# Side-chain swaps in a nanobody against a Chitinophaga bleomycin resistance family protein

The target is a bleomycin resistance family protein from Chitinophaga.

Target sequence: MTPECAATIFSVSDLAASLKYYVDTLGFAIDFEYGAIAGLYYGNVLLQLSGPDHAGNRKATGEGHMYVFCDEVDQYFQDIVAKGALAIVAPADREYGMRDFAIRDADGNILAFGKANHS

Starting nanobody, numbered sequentially along the chain: QWQLVESGGGLVQAGGSLRLSCTASGFTLGVRPVGWYRQTAGNEREWVAFIRFGGSTDYADSVEGRFTISRDNAKNTVYLQMNSLKPEDTAVYYCAAIMSLGADNEAFLYWGQGTPVTVSS

Predicted structure:
């Protein structure tokens, strides 16, 4: 078995508003919209947003958490905060060898973005 | 509204070449697995070629070395380059995208309408 990729699903209270936020503020691109679910991507990172009308195995709204590995954090952090992203952890060098930050969406879903600090 | 439209089919002589295109609207081909299938009258659809999210490809034994699947993400399009065509390659060719709606555990193949290919001897 060789894994190819993964998609994370966040439960949100307002699909249209969340979709606009992830696209306009965070810089994700729309993959698809299908009833009460929408797909997003940013490079190789796949995310789906599940709205309140989506039946089935929907998880509690706002309890999602994702760590995104990326190549740059400082300029991106400044750009998204200027557009209204809510920072919960500012960029800093961590003891585990990453420089990372974390933000929270309107429902409480958390995204962290980190780059490796290896020489 | 999702659409998946194949084009480029037609009549070609044996030994010739065709390039099929599969263009999506309403969803993105570059972030999912996409395959080509073909069907002759009275038979089930036969898998031909597949391109994965990471860009790796697989082919059915009957077409390996003659057919190449590729994609152009800027055009939201997947291609099947068919070389050294044989009369046995005569079929209706379909592209299919794997759609995964993870929050509801839904996954399915989303099919195009098909494009007919005829290879004359």
């Amino acid at each position: 078995m060789t894994p190819e990729c993964a998609a994370t699903i966040f439960s949100v209270s307002d699909l249209a508003a969340s979709l606009k936020y992830y696209v306009d503020t965070l810089g994700f691109a729309i993959d698809f919209e299908y009833g009460a679910i929408a797909g997003l991507y940013y490079g190789n990172v796949l995310l789906q947003l599940s709205g309140p009308d989506h039946a089935g195995n929907r998880k509690a709204t706002g309890e999602g958490h994702m760590y995104v590995f990326c190549d740059e954090v400082d300029q991106y952090f400044q750009d998204i905060v200027a557009k209204g992203a809510l920072a919960i952890v500012a960029p800093a060098d961590r003891e585990y060898g990453m420089r990372d930050f974390a933000i929270r969406d309107a429902d409480g879903n958390i995204l962290a973005f980190g780059k490796a600090n290896h020489s | 509204q999702w659409q998946l439209v194949e084009s480029g089919g037609g009549l070609v002589q044996a030994g010739g070449s065709l390039r099929l295109s599969c263009t999506a609207s309403g969803f993105t081909l570059g972030v999912r697995p996409v395959g080509w299938y073909r069907q002759t009258a009275g038979n089930e659809r036969e898998w031909v070629a597949f391109i994965r999210f990471g860009g790796s490809t697989d082919y059915a034994d009957s077409v390996e070395g003659r057919f190449t699947i590729s994609r152009d993400n800027a055009k939201n399009t997947v291609y099947l380059q068919m070389n050294s065509l044989k009369p046995e390659d005569t079929a209706v060719y379909y592209c299919a995208a794997i759609m995964s709606l993870g929050a509801d555990n839904e996954a399915f193949l989303y099919w195009g309408q098909g494009t007919p290919v005829t290879v004359s001897s």

All structures, and the effect of every swap, are computed predictions rather than measurements.

## 1. L101Y

The CDR3 swap L101Y ranks lower than the starting design, which remains the parent. Binder L101 rests against the aromatic rings of target F32 and Y34, whereas the tyrosine mutant cannot be placed reliably on the target. This patch may suit a branched aliphatic side chain better than a longer, hydroxyl-tipped ring.

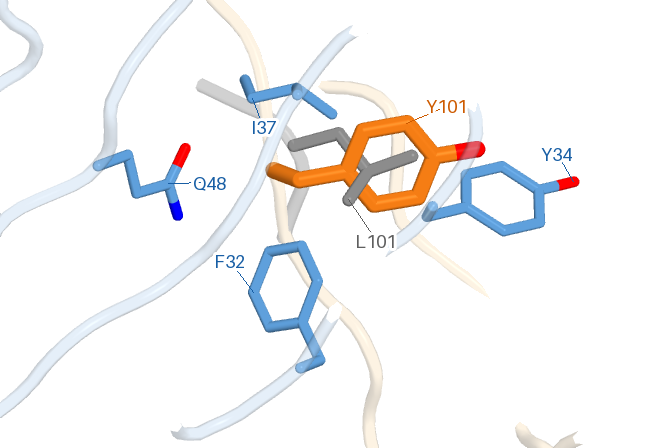
Binder swap L101Y, with the old side chain in gray, the new one in orange and target F32, Y34, I37 and Q48 in blue. These views use one predicted model apiece and draw its polar contacts as dashes; only those that persist from model to model count as bonds in the text.

## 2. F53R

With F53R in CDR2, the mutant ranks far lower. The parent's phenylalanine lies against target C5, N44 and L46, and no dependable binding arrangement emerges with arginine. A flexible, charged side chain is probably a poor substitute for a flat ring on this partly nonpolar surface.

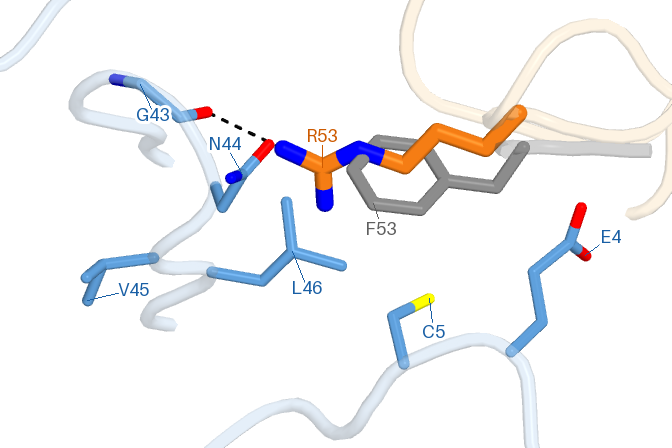
Binder swap F53R beside target E4, C5, N44 and L46.

## 3. N105S

N105S, in CDR3, lowers the ranking. Binder N105 has no consistent partner on the target, yet shortening it to serine leaves the nanobody's placement uncertain. The contacts do not explain this result.

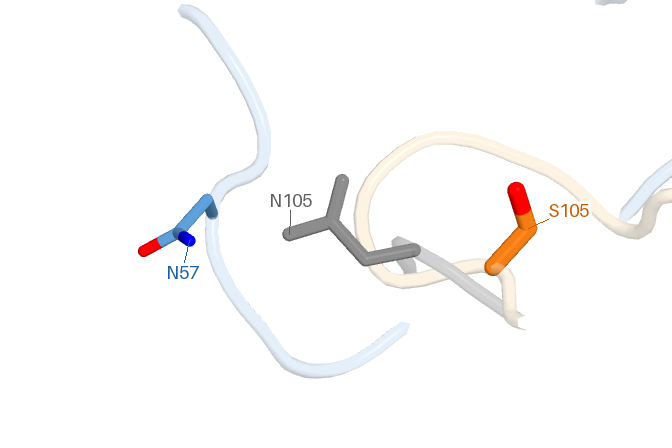
Binder swap N105S near target N57.

## 4. R52G/M99G/G102A

The triple mutant R52G/M99G/G102A ranks far lower and has no reliable docked position. In the parent, R52 of CDR2 leans on target E4, while in CDR3 M99 grazes target F32 and the G102 backbone hydrogen-bonds to target Q48. The new glycines remove side chains and may loosen both loops, but no single swap can be blamed.

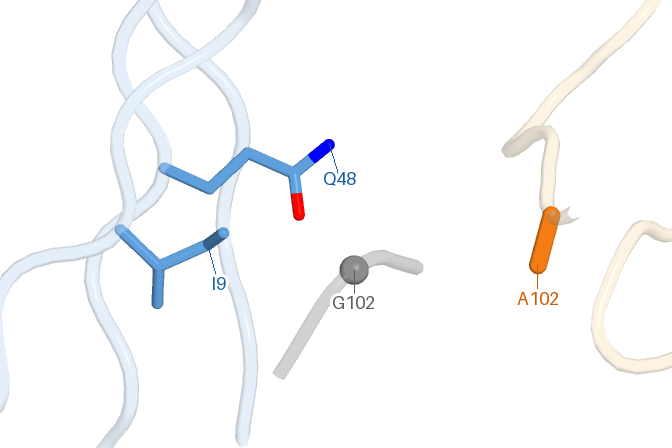
Binder swap G102A, overlaid on the parent's pose, with target I9 and Q48.

## 5. V31L

V31L, in CDR1, ranks about level with the parent and is not kept. Leucine meets the same target residues as valine: D31, Y41 and L46. However, binder T28 loses its contact with target Y41, and binder F53 its contact with target L46. The larger side chain may simply take over surface from its neighbors.

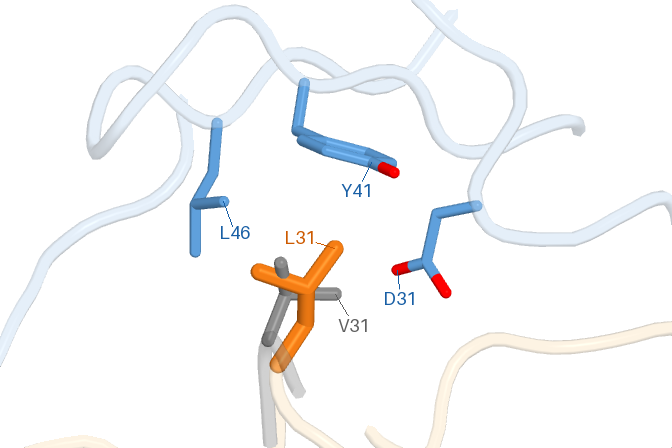
Binder swap V31L with target D31, Y41 and L46.

## 6. G102N

The CDR3 swap G102N leaves the ranking essentially unchanged, so the parent stays. Asparagine keeps the backbone hydrogen bond to target Q48 and adds contact with target I9 and Q48, while binder D104 gains a hydrogen bond to target H54. There appears to be room for a side chain here, although a polar amide may gain little against isoleucine.

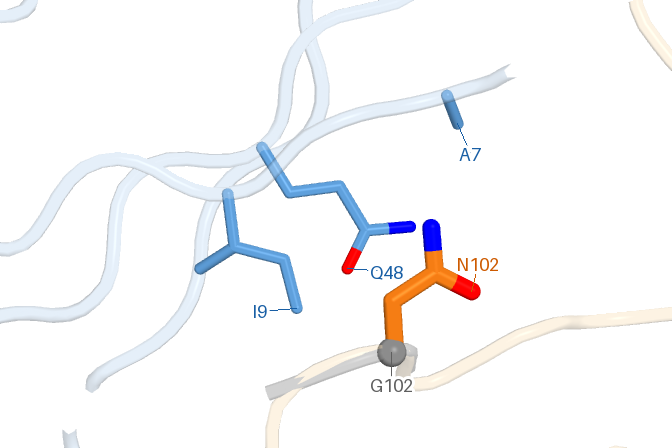
Binder swap G102N with target A7, I9 and Q48.

## 7. G26K

G26K, in CDR1, ranks higher and becomes the parent. Glycine only skims target D31, F32 and E33, and lysine is similarly peripheral to the first two. Binder D104 gains a hydrogen bond to target H54, but that bond brings no advantage in mutant 6. A positive charge near acidic residues or a less flexible loop could help, though the contacts establish neither.

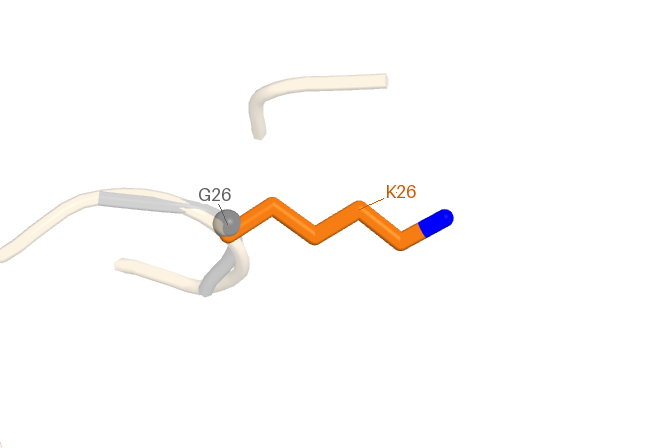
Binder swap G26K, with no target residue close enough to be drawn.

## 8. G102L

G102L raises the ranking and is carried forward with K26. Leucine preserves the backbone hydrogen bond to target Q48 and settles against target A7, T8, I9 and Q48. Next door, binder A103 gains contact with target H54 and a backbone-to-backbone hydrogen bond with target N57. Given the neutral result with asparagine, the benefit plausibly comes from covering this stretch of the target with a nonpolar side chain.

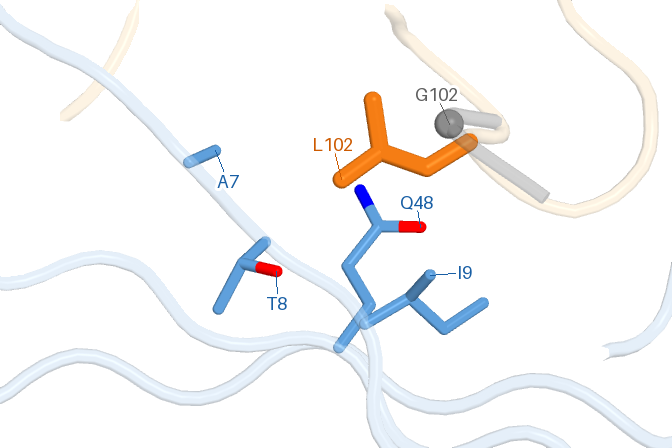
Binder swap G102L with target A7, T8, I9 and Q48.

## 9. A103L

The CDR3 mutant A103L ranks far lower. Alanine touches target I37 and H54, and its backbone pairs with that of target N57. Leucine keeps H54 and reaches target I9 but gives up I37 and the N57 bond, while binder L102 loses target T8. The extra bulk seems to push the loop out of its fit.

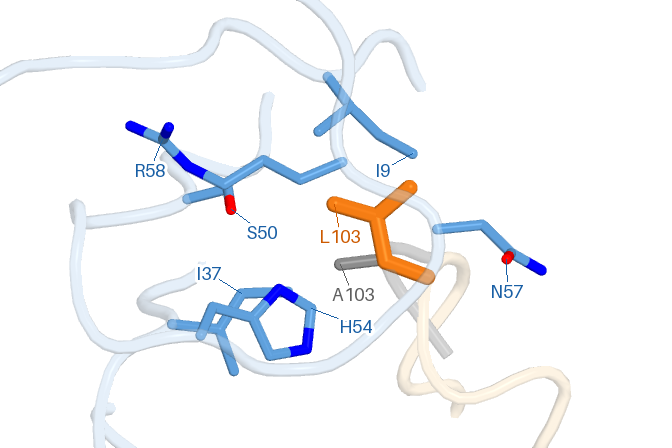
Binder swap A103L among target I9, I37, H54 and N57.

## 10. F27M/F53E/G54Y

Together, F27M/F53E/G54Y rank far lower, with no trustworthy placement on the target. In the parent, F27 of CDR1 brushes target D31 and F32, G54 of CDR2 brushes target E4, and F53 covers target C5, N44 and L46. Another charged replacement for that ring echoes mutant 2, although the accompanying swaps may also contribute.

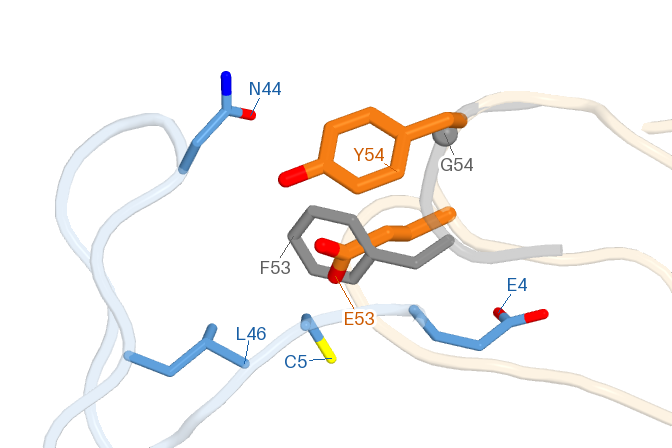
Binder swaps F53E/G54Y beside target E4, C5, N44 and L46.

## 11. S100Y

S100Y, in CDR3, ranks far lower than the parent. Binder S100 engages target Q48 through its backbone, and with tyrosine the complex is no longer well defined. A large ring may disturb the loop shape that presents this backbone to the target.

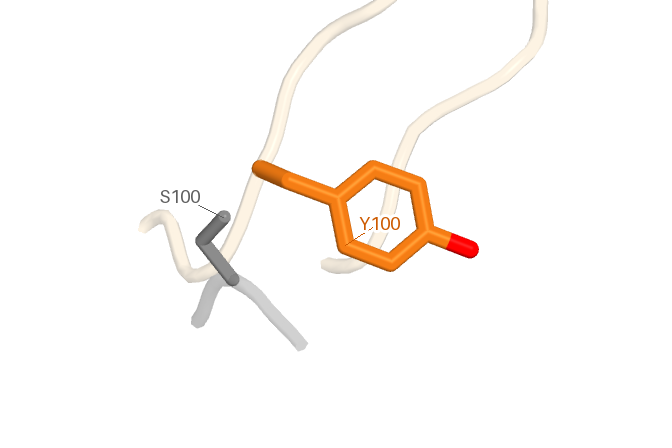
Binder swap S100Y, overlaid on the parent's pose, with no target residue near enough to be drawn.

## 12. L102T

With L102T, the design ranks lower. Threonine retains contact with target A7 and I9 and the backbone bond to target Q48, and adds a side-chain hydrogen bond to Q48. It loses leucine's packing against target T8 and Q48, while binder A103 trades target H54 and N57 for I9. The added polar bond apparently does not repay the lost fit.

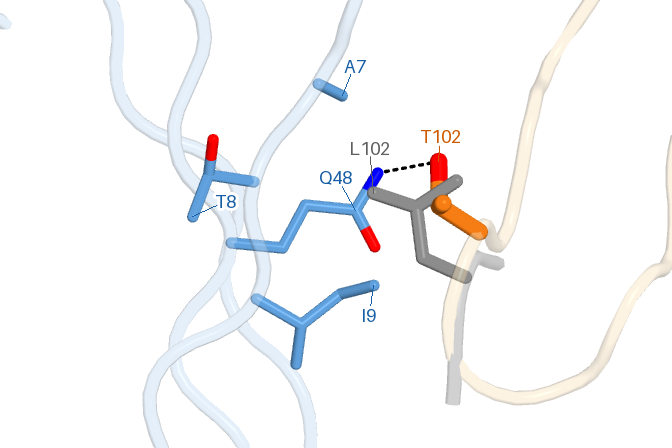
Binder swap L102T with target A7, T8, I9 and Q48.

## 13. K26G

The reversion K26G ranks far lower. Binder K26 makes only glancing contact with target D31, F32 and E33, yet without it the nanobody has no assured position, even with L102 present. This agrees with mutant 7, and again direct contacts do not account for the effect.

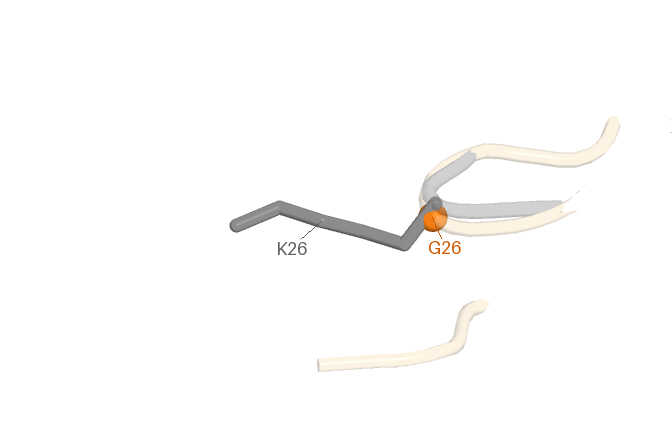
Binder swap K26G, overlaid on the parent's pose, with no target residue within drawing distance.

## 14. V31Y/S100R/D104F

V31Y/S100R/D104F ranks far lower and yields no reliable complex. In the parent, V31 sits against target D31, Y41 and L46, the S100 backbone bonds to target Q48, and D104 touches and hydrogen-bonds to target H54. All three replacements are larger, so crowding is plausible, but their effects cannot be separated.

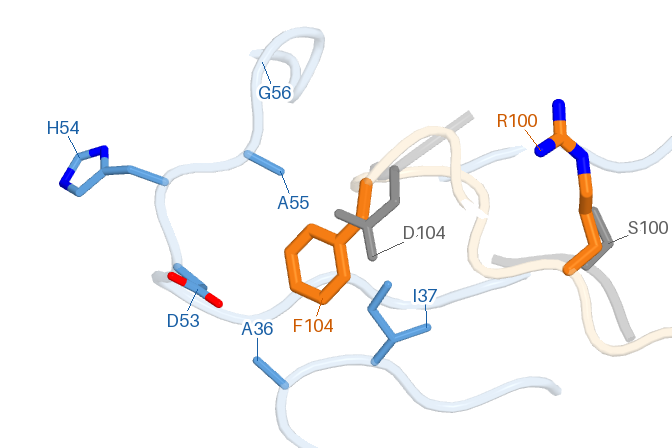
Binder swaps S100R/D104F near target I37, D53, H54 and A55.

## 15. P33D/S100N/D104H

The combination P33D/S100N/D104H ranks higher, and all three swaps pass into the parent. Binder N100 keeps the backbone bond to target Q48, and H104 lies against target I37 where aspartate engaged target H54. In CDR1, D33 replaces a proline that has no regular contact and brings a potentially repulsive charge near target E4.

Elsewhere, binder L101 reaches target I37, binder F53 gains a backbone hydrogen bond to target E4, and binder A103 loses target H54. Better coverage of the nonpolar I37 may outweigh the repulsion, but no swap can be credited alone.

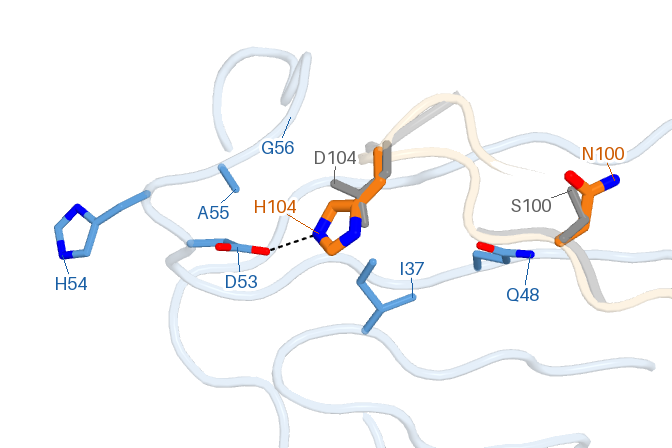
Binder swaps S100N/D104H near target I37, Q48, D53 and H54.

## 16. A103F

A103F ranks lower than the new parent. Alanine contacts target I37, whereas phenylalanine spreads over target I9, S50, H54, N57 and R58 and pairs its backbone with N57. Despite that wider reach, neither it nor binder L101 now touches target I37. As with A103L, a larger residue costs contact with I37, suggesting that the loop fits best with a small one here.

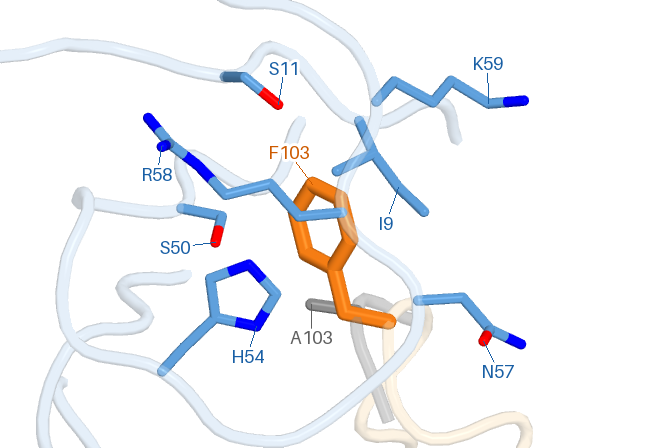
Binder swap A103F among target I9, S50, H54, N57 and R58.

## 17. M99F/L102P/H104L

The CDR3 mutant M99F/L102P/H104L ranks far lower. Binder F99 meets target F32 as methionine does, and L104 adds target Y34 and H54 to I37. Binder P102 keeps only target I9 and, lacking an amide hydrogen, cannot donate a backbone bond to target Q48. Binder L101 and A103 both lose target I37.

New hydrogen bonds join binder N105 to target N57 and binder E106 to target Y34, which binder F108 also touches, but these apparently do not compensate. Proline is a likely cause, though it is not tested alone.

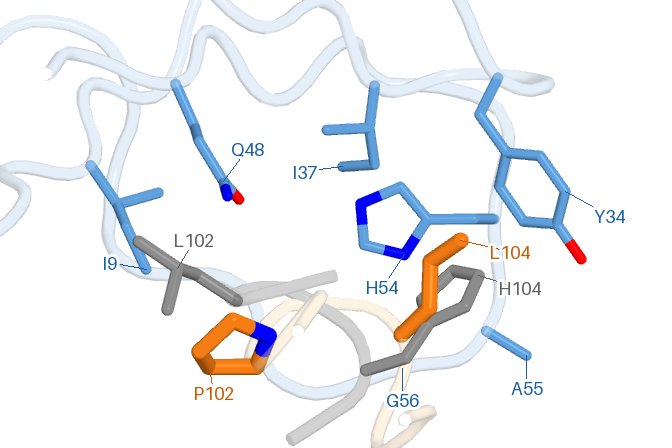
Binder swaps L102P/H104L with target I9, Y34, I37, Q48 and H54.

## 18. V31S/L102I/N105L

With V31S/L102I/N105L, the ranking is far lower. Binder S31 exchanges valine's packing against target D31, Y41 and L46 for a hydrogen bond to D31. Binder I102 keeps leucine's contacts except target T8, and L105 loses asparagine's faint contact with target N57. Binder T28 and S56 gain hydrogen bonds to target D31 and E4, respectively, while binder F53 loses its backbone bond to E4. Reduced nonpolar packing may explain the drop, but each swap's share is unknown.

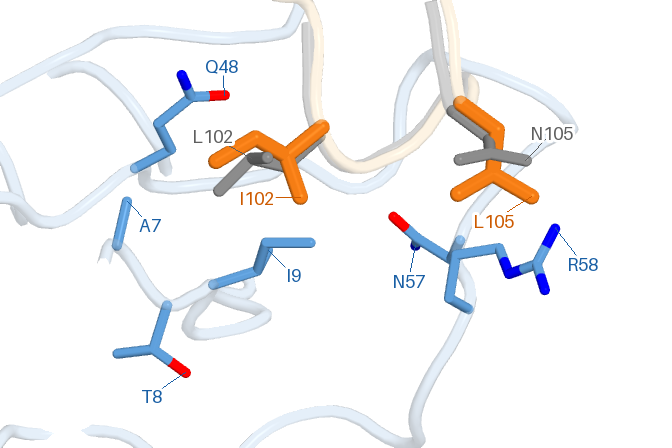
Binder swaps L102I/N105L with target A7, T8, I9, Q48 and N57.

## The best design and what the target favors

The best design is mutant 15, which carries G26K/P33D/S100N/G102L/D104H relative to the start. It ranks far higher than the starting nanobody, and its interface is predicted with moderate confidence.

Final sequence: QWQLVESGGGLVQAGGSLRLSCTASKFTLGVRDVGWYRQTAGNEREWVAFIRFGGSTDYADSVEGRFTISRDNAKNTVYLQMNSLKPEDTAVYYCAAIMNLLAHNEAFLYWGQGTPVTVSS

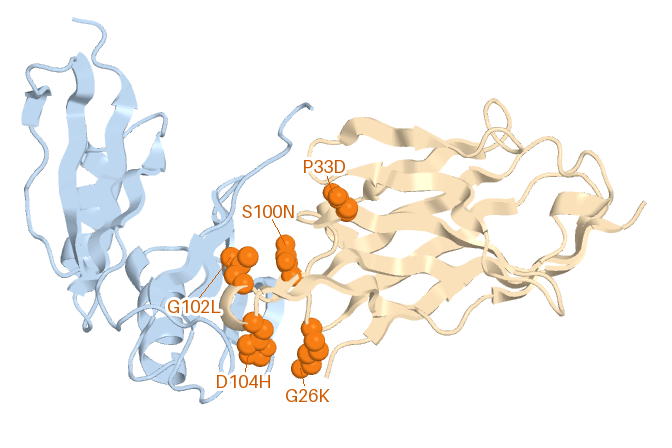
The whole final complex, with the target in pale blue, the binder in pale orange and side chains that differ from the start as orange spheres.

The predictions favor a CDR3 that lays aliphatic side chains across the target's strands. Binder L101 covers target F32, Y34 and I37, binder L102 covers target A7, T8, I9 and Q48, and a small A103 joins binder H104 at target I37. The backbone at binder positions 100 and 102 hydrogen-bonds to target Q48.

Outside CDR3, the modelled interface relies on aromatic binder F53 against target E4, C5, N44 and L46, and on a compact nonpolar residue at binder position 31 against target Y41 and L46. Target D31 is held by hydrogen bonds from binder T28 and a salt bridge with binder R32, while framework W2 lies against target F32 and Y34, though none of these three binder residues is varied. Lysine is favored over glycine at binder position 26 despite little direct contact, and binder D33, N100 and H104 are supported only as a set.

On the binder, the predictions argue against a charge at 53, tyrosine at 100 or 101, bulk at 103, and trading the nonpolar fit of L102 for an extra hydrogen bond.